Reshaping a nanobody against a bacterial nucleotidyltransferase domain

Our target is a bacterial protein containing a nucleotidyltransferase domain. The site combines a helical face with neighbouring strands and a loop, and offers a mix of hydrophobic and charged side chains.

Here is the target: MGEPAAMNIIYWGDPERKNQLFSELARITAILQNNPAVKKVLLFGSLVGGQVGMKSDLDLLIIQDTDKPFLLRSVELMESLSPEIAVDLLVYTPEEFRDMQKKPNSFLREILKNGRVVYEKRSG

And here is our starting nanobody: QVQLVESGGGLVQPGGSLRLSCVDSRSFVGSYVLNWYRQAPGKERELVAALITEEFTLYADSVKGRFTISRDNAKNTVYLQMRDLKPEDTAVYYCNLLDPRNPRSSPWGQGTQVTVSS

Structure prediction before any mutation:
């Protein structure tokens, strides 16, 4: 039994921006759930911390099977998602993610500590 | 005309439990963002809980660990399970749906009154 995926909400800035972020996260997640290569999606950044302002963006780490070089992965995915707000995407393969968990840099440590799972494919 | 109907409120002692329900008169898609808000007398309406994806929910700090938002797709119903209720939870509770492709505010229902008093 895991803990509920509950999170503190410290500060809600612009209510319209909050709705945009919630809607876009739900929309993007629904698209990614239909992609069999996508294994896991994590949210990090300001929305996880409950700090939502006019400039807040959506920061996602996506674990996906792919043969593409790292820098091309996000470009291709951004085209298919066509986000209507600012979105930062990082795309790693499952093997890369496992390796980085063994030797995380400071950036990945922050994501692993404070990030939230928004989608995880069941093993099948 | 879209209508959200909240129910399940009432008078309860501190420490008690209630389960609020919200029924959408039209069918809604499982990808909608589901929200519960509350409004106490003299205060602004505040977000209490949001179910954004099946795996990602958010709660106001004041209700964390005590409230659980959920959905029953077979009944087209959204729930807010409230446990360990406190006098400060006294408010009218409203549900709200947010279309993932159109982030405009959905219409408000009548709400359901929750009163917690000793």
């Amino acid at each position: 039994m895991g803990e509920p995926a509950a999170m503190n909400i410290i500060y809600w800035g612009d209510p319209e921006r909050k709705n945009q972020l919630f809607s876009e996260l739900a929309r993007i997640t629904a698209i990614l759930q239909n992609n069999p290569a996508v294994k896991k999606v994590l949210l990090f950044g300001s929305l996880v911390g409950g700090q939502v302002g006019m400039k807040s963006d959506l920061d996602l780490l996506i674990i996906q099977d792919t043969d593409k070089p790292f820098l091309l992965r996000s470009v291709e995915l951004m085209e298919s998602l066509s986000p209507e707000i600012a979105v930062d995407l990082l795309v790693y393969t499952p093997e890369e993610f496992r390796d980085m968990q063994k030797k995380p840099n400071s950036f990945l440590r922050e994501i692993l500590k404070n990030g939230r799972v928004v989608y995880e494919k069941r093993s099948g | 005309q879209v209508q959200l109907v909240e129910s399940g409120g009432g008078l309860v002692q501190p420490g008690g439990s209630l389960r609020l329900s919200c029924v959408d008169s039209r069918s809604f898609v499982g990808s909608y963002v589901l929200n519960w808000y509350r409004q106490a007398p003299g205060k602004e309406r505040e977000l209490v809980a949001a179910l954004i994806t099946e795996e990602f929910t958010l709660y106001a700090d004041s209700v964390k660990g005590r409230f659980t938002i959920s959905r029953d797709n077979a009944k087209n119903t959204v729930y807010l399970q409230m446990r360990d209720l406190k006098p400060e939870d006294t408010a009218v509770y409203y549900c709200n749906l947010l279309d993932p492709r159109n982030p405009r505010s959905s219409p408000w229902g009548q709400g359901t009154q929750v009163t917690v008093s000793s």

We number each chain sequentially, without an antibody numbering scheme. At the outset, the binder's CDR2 reaches from the target's helical F22 and L25 to its strand residues R116 and V118, while CDR3 lies along the helix from N19 to R27. Every structure and binding change you will see is a computer model's prediction, not an experimental observation.

Each candidate is built on the best design so far, which we call the reference. Replacements are always in the binder.

Candidate 1. We begin with Y59->F in CDR2, where the tyrosine only grazes the target's A6, M7, N8 and I9. Judged against the reference, the variant's predicted hold on the target is far looser. The model cannot place it reliably. Only a hydroxyl has gone, and such faint contacts do not explain so large a loss.

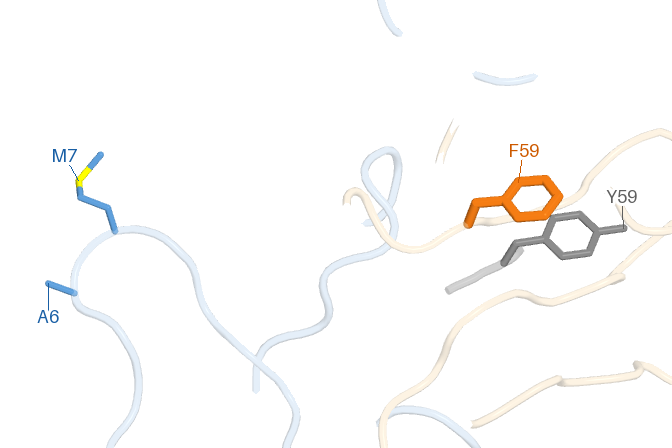
Y59->F near target A6 and M7, with the old side chain in gray, the new one in orange and target residues in blue. Dashes in these pictures mark polar contacts in a single prediction; the description keeps to bonds found in a majority of the models.

Candidate 2. Next is I52->L + L58->F, both in CDR2. I52 rests against the target's F22 and L25, and L58 against its W12 and F22. With this pair, affinity will probably fall sharply. No dependable binding arrangement emerges. Both replacements alter the shape presented to F22, which may spoil a close fit, but we cannot divide the blame.

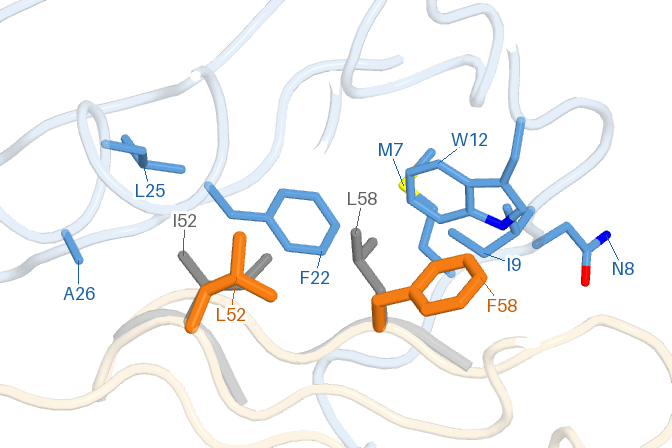
I52->L + L58->F, overlaid on the earlier design's pose, near target W12, F22 and L25.

Candidate 3. Now take F56->W + P103->N. In CDR2, F56 nestles among the target's L25, L43, R116 and V118; in CDR3, P103 meets its N19 and Q20. Here's the takeaway: predicted binding deteriorates badly. The binder's position becomes uncertain. Tryptophan may be too large for that hollow, though the asparagine could also contribute.

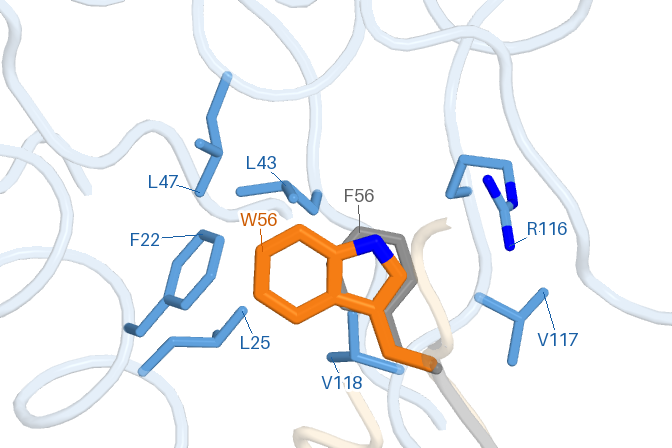
F56->W, overlaid on the earlier design's pose, among target L25, L43, R116 and V118.

Candidate 4. L98->I changes a CDR3 leucine that leans on the target's N19. Note that it is expected to weaken the complex greatly. The model finds no convincing way to dock it. Isoleucine is just as large but branches closer to the backbone, so I suspect a problem of shape or loop conformation.

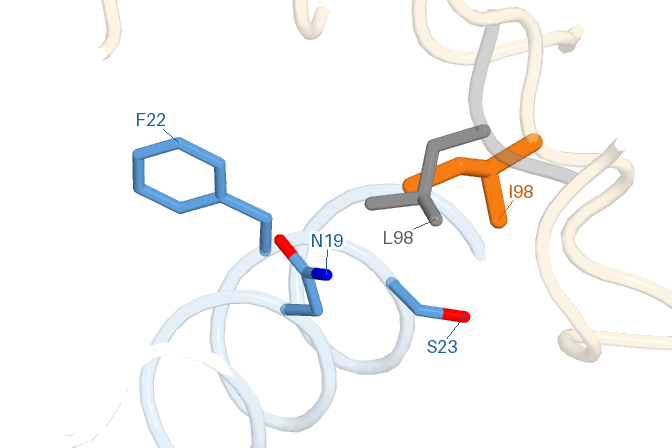
L98->I beside target N19, F22 and S23.

Candidate 5. Consider V33->I + L58->S. V33, in CDR1, touches the target's F22, while L58 lies against W12 and F22. If these are engineered into the binder, the target is predicted to find it a much looser partner. We get no trustworthy placement. Serine gives up hydrophobic surface and isoleucine adds bulk beside F22, so either could be responsible.

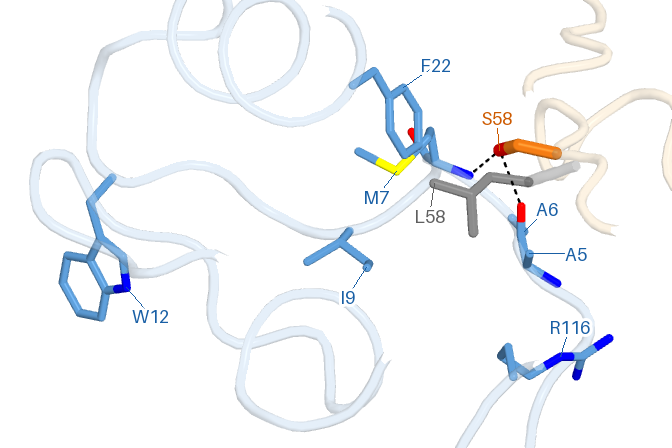
L58->S near target W12 and F22.

Candidate 6. Here L58->F comes alone, replacing the leucine that meets the target's W12 and F22. According to the prediction, the variant binds far worse than the reference. Its pose is unresolved. This replacement is therefore enough to do harm without I52->L. Aromatic neighbours do not guarantee room for another ring, and leucine's size and shape probably suit the space.

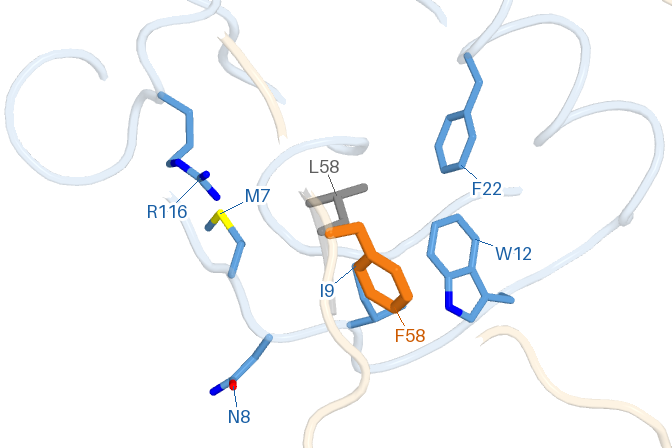
L58->F, overlaid on the earlier design's pose, near target W12 and F22.

Candidate 7. T57->D changes a CDR2 residue whose backbone hydrogen-bonds to the target's R116. Set against the reference, the variant's modelled hold is firmer. Aspartate keeps that backbone bond and adds a salt bridge to the same arginine. Pairing a negative side chain with a positive one already held close is the likely benefit. We carry D57 forward in a new reference.

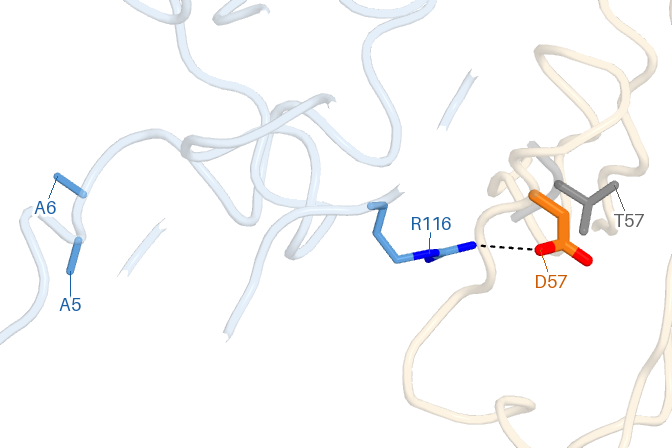
T57->D beside target R116, with A5 and A6 also drawn.

Candidate 8. D57->Q replaces that aspartate, with its backbone bond and salt bridge to the target's R116. In this event, affinity will probably drop steeply. The model no longer settles on a pose. Neutral glutamine cannot form the salt bridge, but neither could threonine, which docked, so the extra length may matter too. D57 stays.

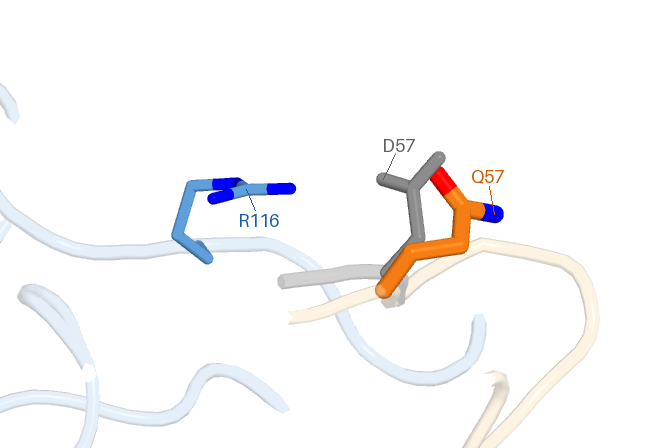
D57->Q beside target R116.

Candidate 9. We turn to F28->S + E55->L. F28, in CDR1, has no consistent contact with the target. E55, in CDR2, lies over the target's V118 and Y119 and hydrogen-bonds to the backbone of E120. The takeaway for this pair: computed binding improves.

Leucine gives up the hydrogen bond but spreads across V117, V118, Y119 and E120, while the binder's P100 gains contact with the target's S23. S28 still makes no lasting contact. A hydrophobic side chain plausibly suits this strand, and it removes a negative charge near E120, but neither replacement is tested alone. Both enter the reference.

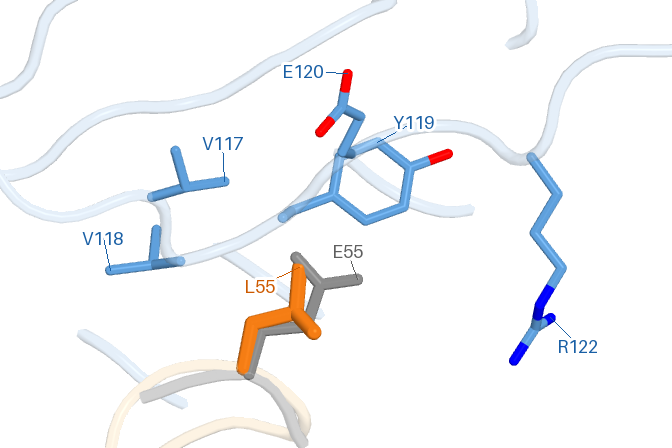
E55->L along target V117, V118, Y119 and E120.

Candidate 10. In I52->V + D57->W, we replace the isoleucine against the target's F22 and L25 and the aspartate paired with its R116. Together they are expected to weaken the complex severely. Valine still reaches F22 and L25, but tryptophan loses both links to R116 and lies against the target's G2 and E3 instead. Losing that anchor is the likelier cause, although the smaller valine may add to it.

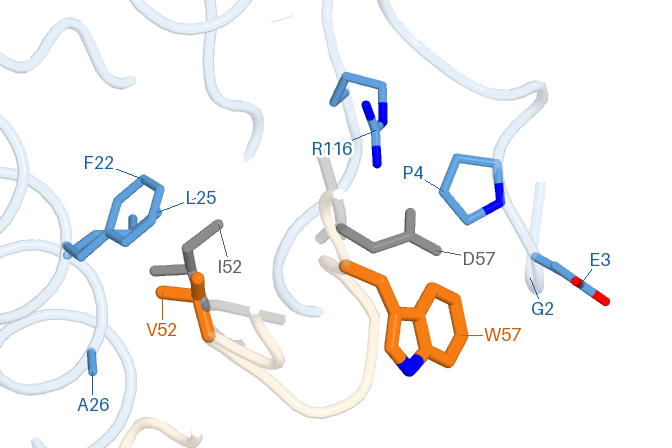
I52->V + D57->W, with target F22, L25, R116, G2 and E3.

Candidate 11. A50->L enlarges a small CDR2 residue touching the target's F22. With this engineered in, the target is predicted to find the binder an essentially unchanged partner. Leucine reaches W12 as well as F22. The binder's F56 picks up target V48 and its L58 picks up target G49, but its V33 loses F22. The gains and the loss may simply cancel, and the reference keeps alanine.

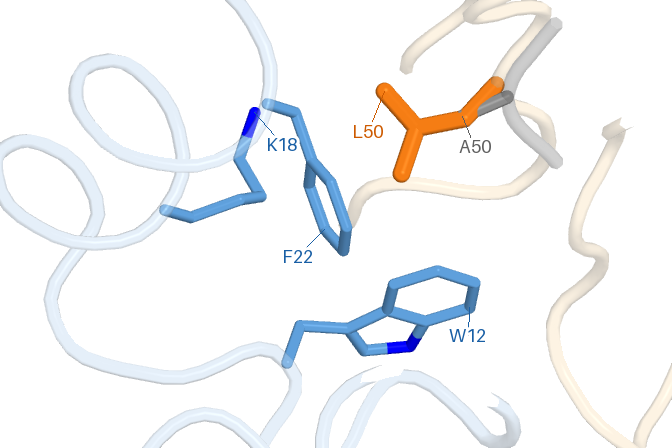
A50->L near target W12, K18 and F22.

Candidate 12. E54->G removes a CDR2 glutamate that forms a salt bridge with the target's R122. By the prediction, this variant binds much worse than the reference. No credible pose comes back. Glycine removes the charge and makes the backbone more flexible, and either effect could unsettle a loop that supplies so much of the interface.

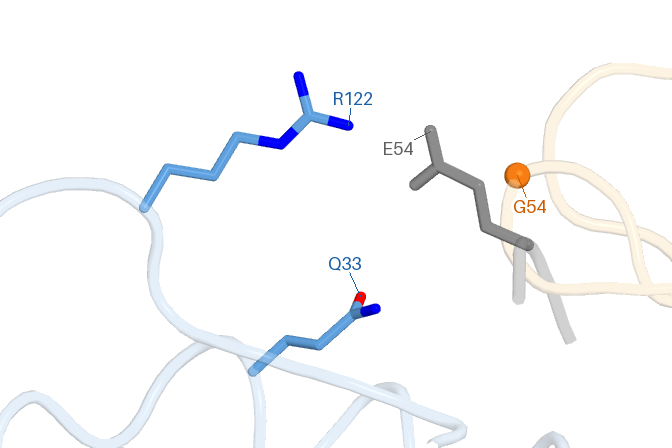
E54->G near target Q33 and R122.

Candidate 13. T53->V concerns a CDR2 threonine that touches the target's T29 and hydrogen-bonds to the backbone of V118. Compared with the reference, the variant's computed hold is far looser. Where it sits is unclear. Valine has nearly the same shape but a methyl in place of the hydroxyl, which suggests that the hydrogen bond is what counts here.

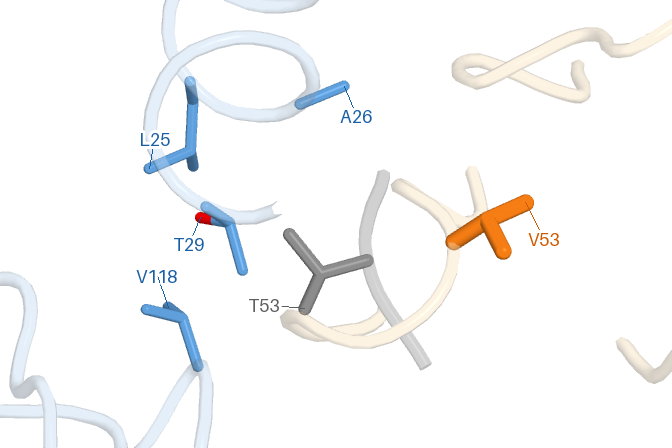
T53->V, overlaid on the earlier design's pose, near target T29 and V118.

Candidate 14. P103->A changes a CDR3 proline that, in the present reference, only brushes the target's N19 and S23. With this replacement, affinity will probably increase. Alanine touches those residues just as lightly, but the binder's L98 now also meets S23. Removing the proline ring may let the loop settle against the helix, an indirect benefit. The earlier asparagine came with F56->W, so it cannot tell us whether other residues would serve. A103 joins the reference.

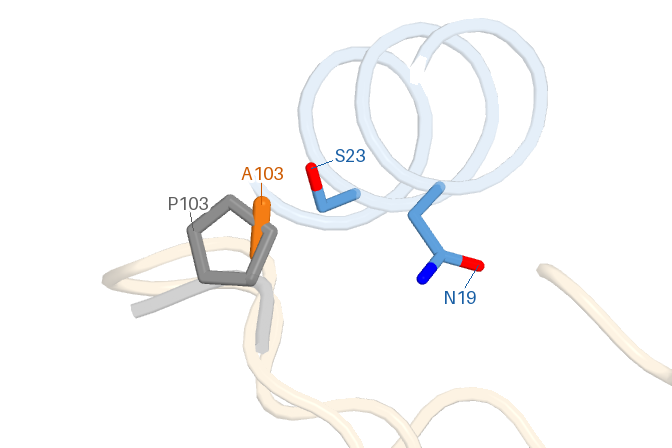
P103->A near target N19 and S23.

Candidate 15. I52->Y puts an aromatic ring where isoleucine meets the target's F22 and L25. The takeaway here: modelled binding deteriorates greatly. The model cannot seat the binder with any assurance. Tyrosine is probably too bulky for a close fit against the helix. Leucine and valine also appear in poor candidates, though only alongside other replacements.

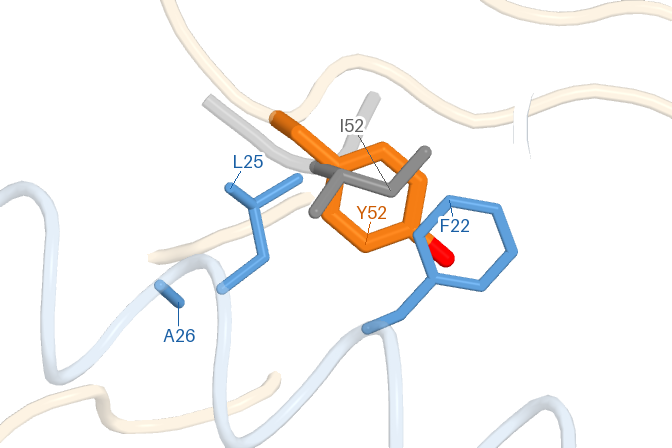
I52->Y against target F22, L25 and A26.

Candidate 16. Take I52->F + P100->L. I52 contacts the target's F22 and L25, while P100, in CDR3, rests on its S23, A26 and R27. Note that this pair is expected to weaken the complex drastically. The docking is again uncertain. Phenylalanine may crowd the helix as we suspect tyrosine does, and losing proline may reshape CDR3, but we cannot separate the effects.

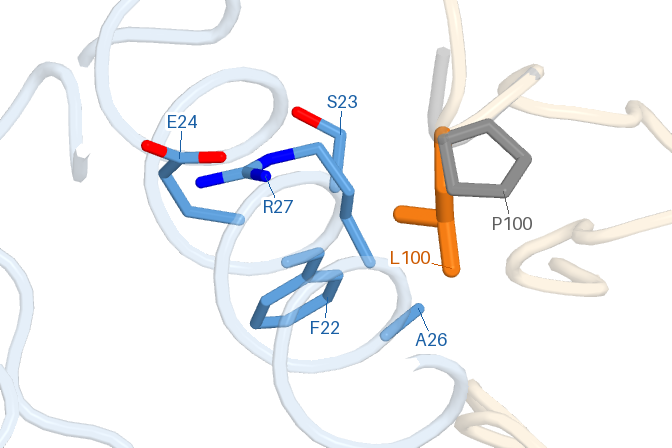
P100->L, overlaid on the earlier design's pose, near target S23, A26 and R27.

The best design overall is candidate 14, carrying F28->S + E55->L + T57->D + P103->A. It is predicted to bind far better than the starting nanobody, and the model is confident in its interface.

Here is its sequence: QVQLVESGGGLVQPGGSLRLSCVDSRSSVGSYVLNWYRQAPGKERELVAALITELFDLYADSVKGRFTISRDNAKNTVYLQMRDLKPEDTAVYYCNLLDPRNARSSPWGQGTQVTVSS

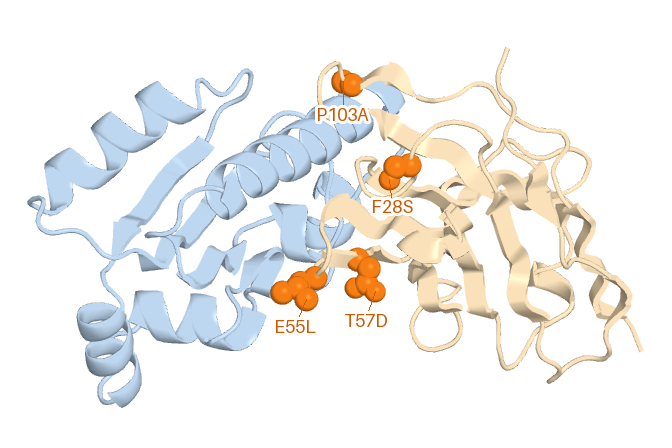
The whole final complex, with the target in pale blue, the binder in pale orange and side chains that differ from the start as orange spheres.

So what does this target want? The predictions favor a closely fitted hydrophobic surface around its W12, F22 and L25, supplied by the binder's V33, L47, A50, I52 and L58. The binder's F56 fills the hollow between the helix and the strands. Position 50 accepts leucine, without apparent benefit.

Along the strands, they favor a hydroxyl at binder position 53 for the backbone of target V118, glutamate at 54 for R122 and aspartate at 57 for R116. Leucine at 55 covers V117 to Y119, though it shares its credit with S28. Against the helix, the preferred CDR3 has L98, P100 and alanine at 103. In the framework, Y37 and D61 hydrogen-bond to the target's K18 and Y11 in the final model, but neither is varied.

The predictions argue against aromatic rings at binder positions 52 and 58, and against giving up the acids at 54 and 57. They also discourage Y59->F, L98->I and T53->V: against this target, even a conservative-looking replacement can carry a large predicted cost.